Nanobody variants against an alphaproteobacterial tail assembly chaperone

The surface this nanobody covers is a mostly helical face of a tail assembly chaperone from Alphaproteobacteria. It combines phenylalanines, methionines, leucines and a proline with a few charged side chains and a short loop.

Target sequence: MNFDDQLRRYFGTDDLATIAPTTLETGIDRMRVDFGMEKDKGRRFALWTLMFMFGAAPDLDVAFDNEADRNTARDFMDMMDKAAGA

Starting nanobody: QVQLQESGGGLVQAGGSLRLSCAASGSIRGIRIVGWYRQAPGKEREFVAAIFFMIGILYRDSVKGRFTISRDNAKNTVYLQMNSLKPEDTAVYYCAAMGTEGNKFRIYWGQGTQVTVSS

Structure prediction before any mutation:
Amino acid sequence: MNFDDQLRRYFGTDDLATIAPTTLETGIDRMRVDFGMEKDKGRRFALWTLMFMFGAAPDLDVAFDNEADRNTARDFMDMMDKAAGA
Amino acid sequence: QVQLQESGGGLVQAGGSLRLSCAASGSIRGIRIVGWYRQAPGKEREFVAAIFFMIGILYRDSVKGRFTISRDNAKNTVYLQMNSLKPEDTAVYYCAAMGTEGNKFRIYWGQGTQVTVSS
């Protein structure tokens, strides 16, 4: 539900199969801009996870300026790697 | 910095099968999406199938049940098994790999392989 709203926000559709490659690039660019401007910790993390799921997330030391947030993101990455079968 | 090489295209009769392969080399560590697009003459490139590593496998509706995408991690190779081929499947098929390298999102394309389905 929240994921579908974010897809519509950045790509104009919640149907991943219909997103043109140029629309994917443009939407990811906007995610990165929005992430750089977002000050709320909760919304920053949510946007980072969205970018991560598309393989577009910045490195942790670029994305987060404190150790606690980096550790939370690292835990999420570990969880997703287990779910993906890595 | 990612190189993609497609193979397996060709001419086939309607109802036939082909298996496309896409071998990836180079800096592939950050790749999280691999898949296939196709482009027929005079048309825009369109999505066929992809593996989103964190989301799952997606297919274009018109190929569901006929095409199967798979990945061999040990060989860094993505496959597209195409069964029950139709003339409207005729196109150049492009492998795509997507992800980040050095904090930049990148889309890498292969050279394409021709698939021609005769009636």

Every structure and outcome here comes from a model's prediction, not from an experiment. Numbering is sequential along each chain and does not follow an antibody scheme. Both chains have an Arg32 and a Phe52, so target residues are always marked as such.

Step 1 applies I55M+Y59D to the starting design. In CDR2, Ile55 rests against target Leu16 and Met53, while Tyr59 grazes target Ala17. Once these changes are in, the binder is predicted to bind far more loosely. The model cannot place it confidently, so no contacts explain the drop, though a more flexible side chain or a new charge could each be unwelcome beside this nonpolar patch.

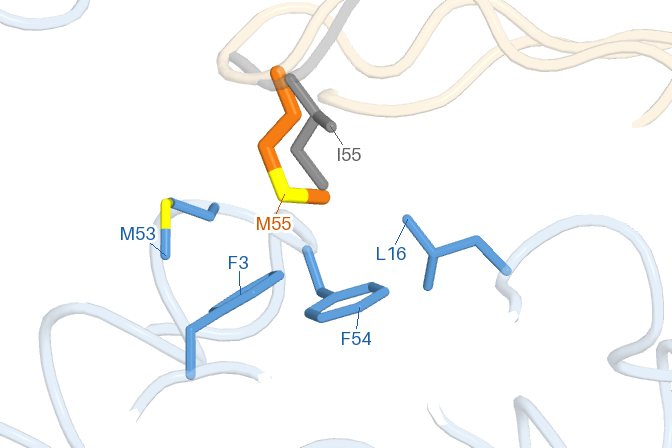
I55M beside target Phe3, Leu16, Met53 and Phe54, with the old side chain gray, the new one orange and target residues blue. Dashes in these pictures mark polar contacts in a single prediction; the text follows the consensus of the predictions, so the two can differ.

Step 2 is R32Y+Y59N. Binder Arg32, in CDR1, lies against target Gly55, and Tyr59 has its slight contact with target Ala17. The binder with this pair is predicted to underperform the starting design by a wide margin. No reliable pose emerges, and either change could be responsible.

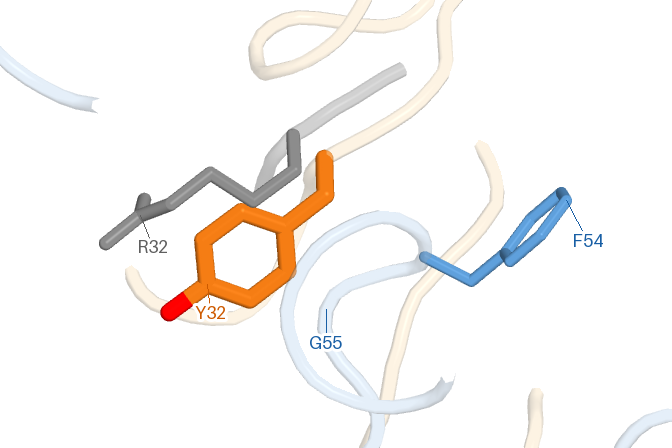
R32Y with target Phe54 and Gly55.

Step 3 makes two changes in CDR3, M98G+N103G. Met98 leans on target Leu24, and Asn103 hydrogen bonds through its backbone to target Arg32. The predicted outcome for binding is a large improvement, and both changes carry forward.

Gly103 keeps the hydrogen bond, which needs no side chain, while Gly98 has no steady contact. The gains appear in CDR2, where Met54 reaches target Ala84 and Ile55 adds target Phe3 and Phe54. Removing bulk from CDR3 may let the binder settle more closely, although neither glycine can be credited alone.

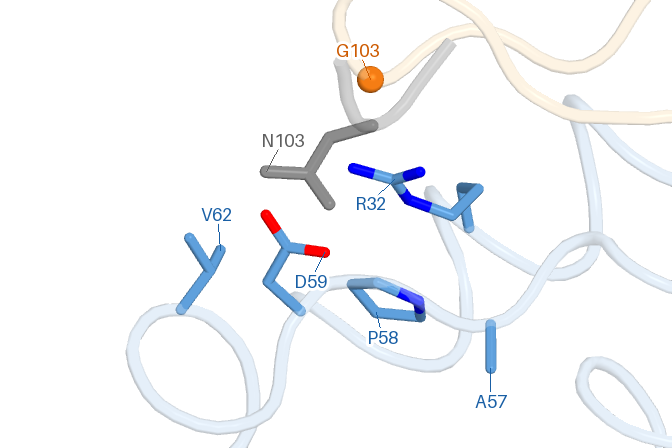
N103G with target Arg32, Ala57, Pro58, Asp59 and Val62.

Step 4 is R32W+R106K. In the best design so far, binder Arg32 contacts target Phe52, Phe54 and Gly55 and forms a salt bridge with target Asp81. Arg106, in CDR3, only brushes target Glu25. This form of the binder is expected to grip far less tightly, and its placement is uncertain. Tryptophan cannot replace the salt bridge, which makes it a likelier culprit than the conservative lysine.

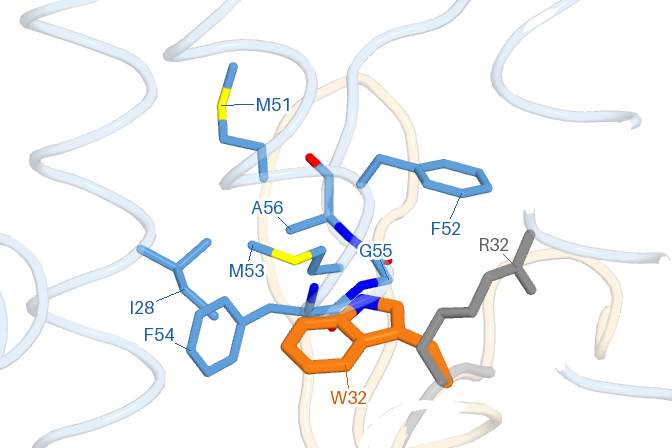
R32W laid onto the earlier design's pose, with target Ile28 and Met51 through Ala56.

Step 5 tries I33L+R106K. Ile33 in CDR1 sits against target Phe54, with Arg106 again at the edge of target Glu25. On this prediction, the pair would make binding weaker. Leu33 loses target Phe54 and merely skims target Leu24, while Lys106 behaves much as arginine did. Elsewhere, Leu58 leaves target Ala17 and binder Arg71 loses a hydrogen bond to the backbone of target Ala84. Since leucine and isoleucine are the same size, branching may be what matters at 33.

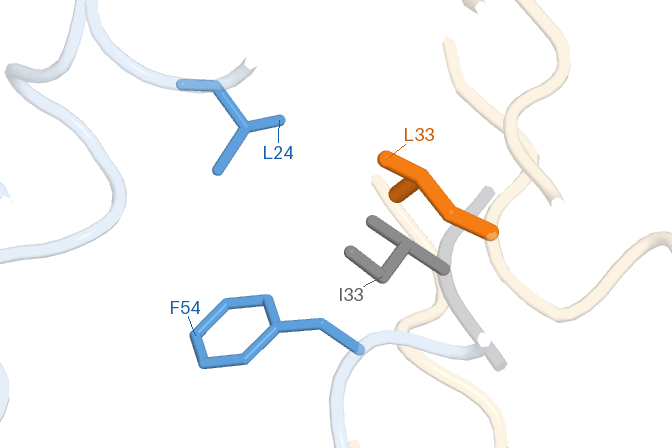
I33L with target Leu24 and Phe54.

Step 6 is M54L+L58Y, both in CDR2. Met54 touches target Phe52, Met53, Met80, Asp81 and Ala84, and Leu58 covers target Leu16 and Ala17. Once the pair is introduced, the modelled binder binds more tightly, making this the best design so far.

Leu54 keeps target Phe52, Met53 and Met80, Tyr58 keeps its predecessor's partners, and binder Arg71 loses its bond to target Ala84. The contacts therefore do not explain the gain. Perhaps the less flexible leucine suits that hydrophobic cluster, or the tyrosine ring covers its patch better.

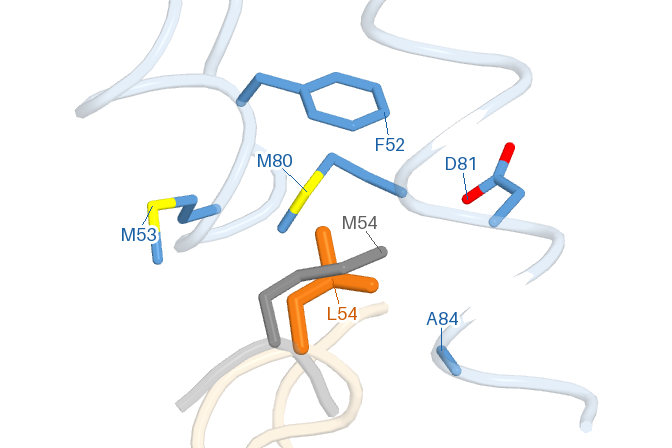
M54L with target Phe52, Met53, Met80, Asp81 and Ala84.

Step 7 is R32V+I107R. Binder Arg32 now lies on target Phe52 and Gly55 and pairs with target Asp81. Ile107, in CDR3, presses against target Pro21 and Glu25 and hydrogen bonds to the latter through its backbone. The binder with these changes is computed to fall far short of the best design so far. There is no dependable pose, but valine cannot form a salt bridge, and arginine may fit poorly against the proline.

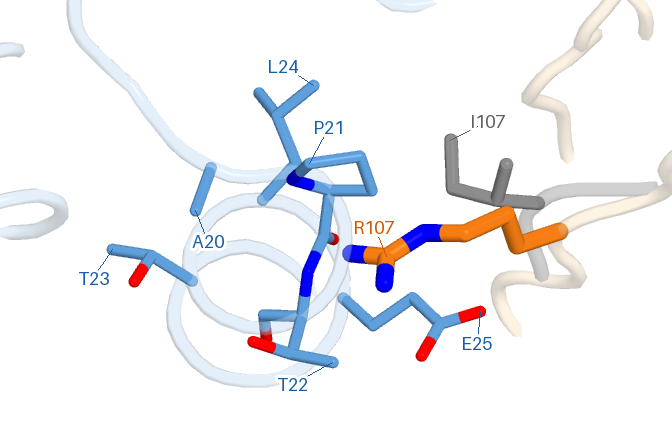
I107R laid onto the earlier design's pose, with target Ala20 through Glu25.

Step 8 makes the changes I33V+I107R, at the residues facing target Phe54 and target Pro21 and Glu25, respectively. The predicted outcome is a steep decline in binding, with no settled pose. Binder Arg32 is intact here, so the cost presumably comes from shortening Ile33, putting a long charged chain at 107, or both.

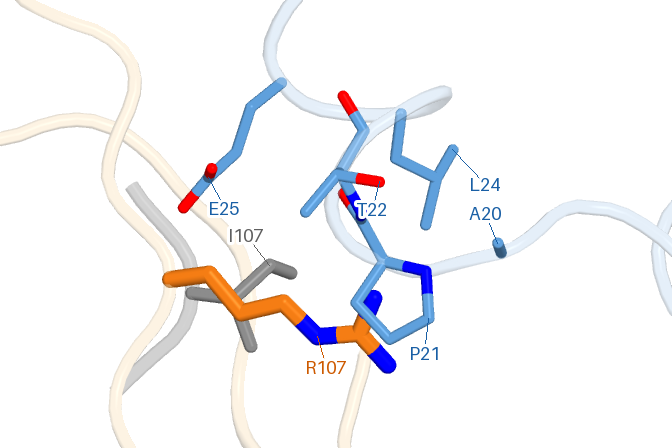
I107R overlaid on the earlier design's pose, near target Ala20, Pro21, Thr22, Leu24 and Glu25.

Step 9 is F52I+F105W. Binder Phe52 in CDR2 spans target Leu16 and Phe54, while Phe105 in CDR3 lies over target Glu25, Ile28 and Ala56. This form is predicted to grip much less tightly, and the model finds no convincing placement. Losing one ring could leave a gap, while enlarging the other could cause crowding.

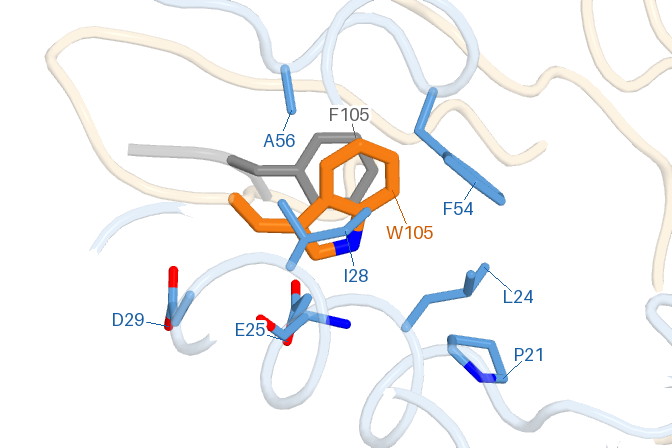
F105W laid onto the earlier design's pose, among target residues including Glu25, Ile28 and Ala56.

Step 10 tries I55L+Y58M. Ile55 nestles among target Phe3, Leu16, Met53 and Phe54, and Tyr58 covers target Leu16 and Ala17. On this prediction, the changes would weaken binding. Both new residues keep the same partners, so the contacts offer no explanation. The difference may lie in how snugly they fit.

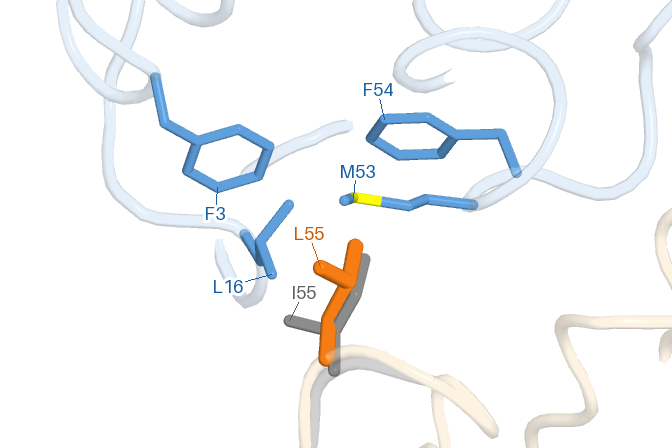
I55L with target Phe3, Leu16, Met53 and Phe54.

Step 11 is F53L+I107K. Phe53 in CDR2 just reaches target Ala84, and Ile107 sits on target Pro21 and Glu25. With both replaced, the binder is expected to bind far more loosely, and it has no trustworthy pose. Given how little Phe53 touches, the lysine is the stronger suspect, despite the nearby glutamate.

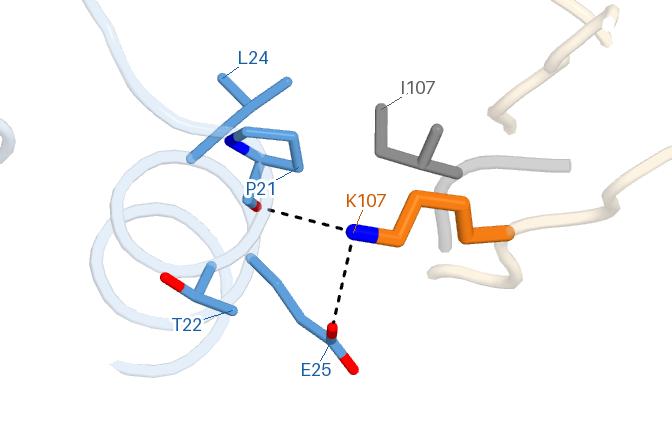
I107K with target Pro21, Thr22, Leu24 and Glu25.

Step 12, Y58F+I107T, alters the tyrosine on target Leu16 and Ala17 and the isoleucine on target Pro21 and Glu25. This binder is predicted to trail the best design so far by a long way.

Phe58 keeps the same partners. Thr107 stays against target Glu25 and adds a hydrogen bond to it, but loses target Pro21. Binder Thr100 gains a backbone-to-backbone bond with target Gly55, yet binder Arg32 loses target Phe52 and its salt bridge, and Ile33 leaves target Phe54. The binder seems to shift, with the new hydrogen bonds failing to repay what is lost.

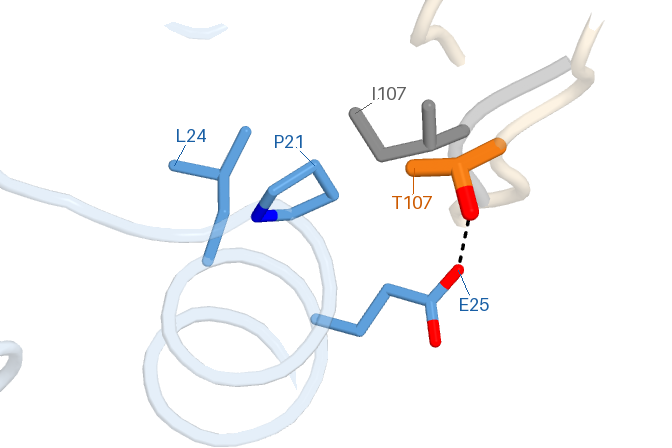
I107T with target Pro21, Leu24 and Glu25.

Step 13 makes the CDR3 changes G99A+G103V. Gly99 lightly touches target Gly55, and the backbone of Gly103 bonds to target Arg32. The computed outcome for binding is essentially no change, and the pair is not kept. Ala99 has no stable contact, while Val103 trades the hydrogen bond for packing against the same arginine, suggesting some tolerance here.

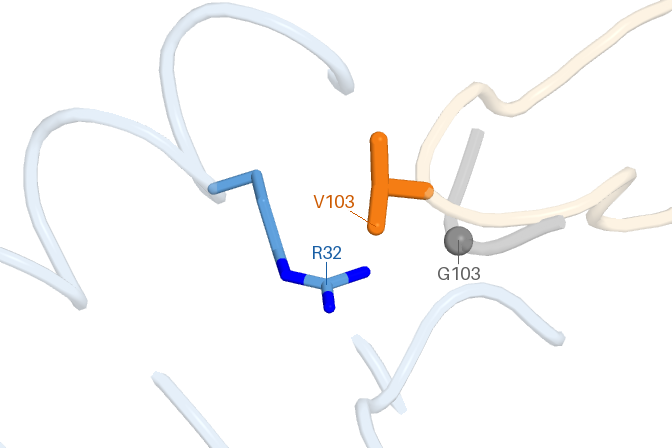
G103V with target Arg32.

Step 14 is F52Y+I107K. Binder Phe52 contacts target Leu16 and Phe54, and Ile107 contacts target Pro21 and Glu25. This form is modelled as gripping far less tightly, and its position is unresolved. A hydroxyl may be awkward among nonpolar neighbours, but the lysine, shared with step 11, could be enough to explain the drop.

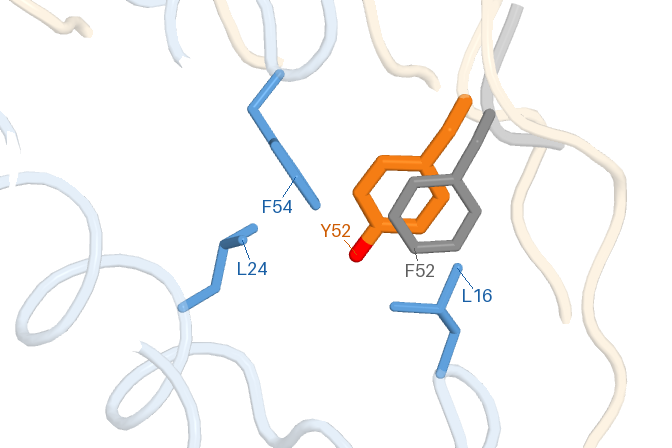
F52Y with target Leu16, Leu24 and Phe54.

Step 15 tries Y58N+I107E, replacing the ring over target Leu16 and Ala17 and the isoleucine against target Pro21 and Glu25. On this prediction, binding would be much weaker. Without a credible pose the reason is a guess: asparagine offers little nonpolar surface, and glutamate may repel target Glu25.

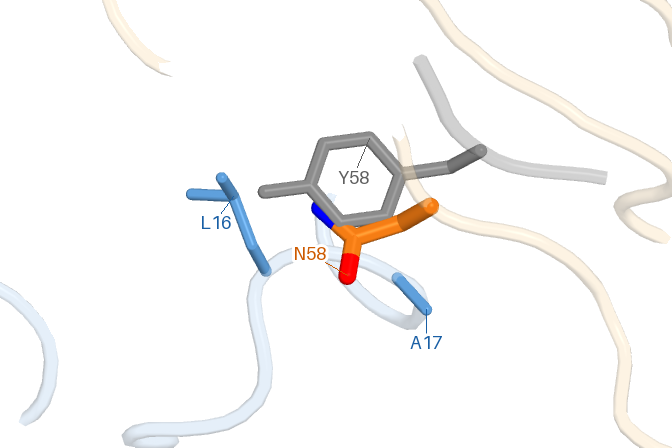
Y58N with target Leu16 and Ala17.

Step 16 is G30T+R32L, in CDR1. Gly30 grazes target Gly55, while binder Arg32 engages target Phe52, Gly55 and Asp81. Once both are changed, the binder is predicted to bind far more loosely, with no clear placement. As in steps 4 and 7, the lost salt bridge is a plausible cause, though replacing glycine may also strain the loop.

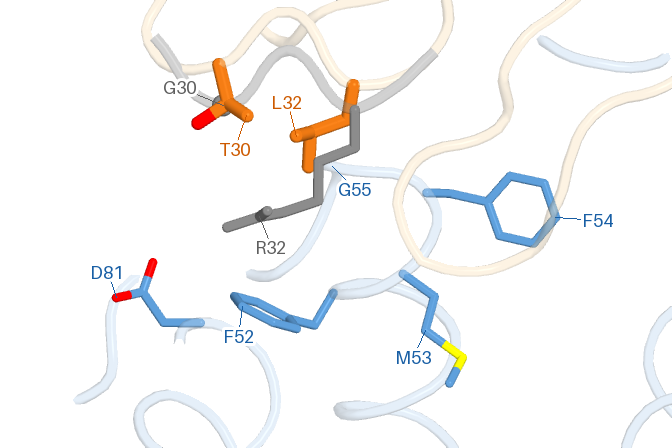
R32L and G30T with target Phe52, Met53, Phe54, Gly55 and Asp81.

The best design overall comes from step 6. It carries M54L+L58Y+M98G+N103G, has a confidently modelled interface and is predicted to bind far better than the start.

Final sequence: QVQLQESGGGLVQAGGSLRLSCAASGSIRGIRIVGWYRQAPGKEREFVAAIFFLIGIYYRDSVKGRFTISRDNAKNTVYLQMNSLKPEDTAVYYCAAGGTEGGKFRIYWGQGTQVTVSS

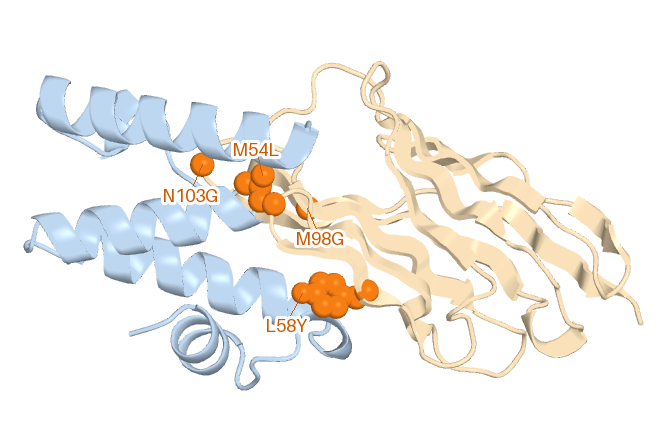
The whole final complex, with the target pale blue, the binder pale orange and side chains that differ from the start as orange spheres.

Against this target, the predictions favor closely fitted hydrophobic side chains over the patch around target Leu16, Met53 and Phe54: binder Ile33, Phe52, Leu54, Ile55 and Tyr58. Beside it, they favor arginine at binder position 32 to pair with target Asp81. In CDR3 they favor Phe105 over target Ile28, Ile107 on target Pro21, and the glycine pair at 98 and 103, although valine appears tolerable at 103. Framework Tyr37 and Trp109 also meet target Pro21, Phe47 meets target Ala17, and CDR3 Thr100 bonds to the backbone of target Gly55, but these are never varied.

The predictions argue against replacing binder Arg32, putting a polar or charged residue at 107, or assuming that similar hydrophobic side chains are interchangeable. Because every step pairs two changes, these lessons are firmest at binder positions 32 and 107, where several different replacements all accompany large predicted losses.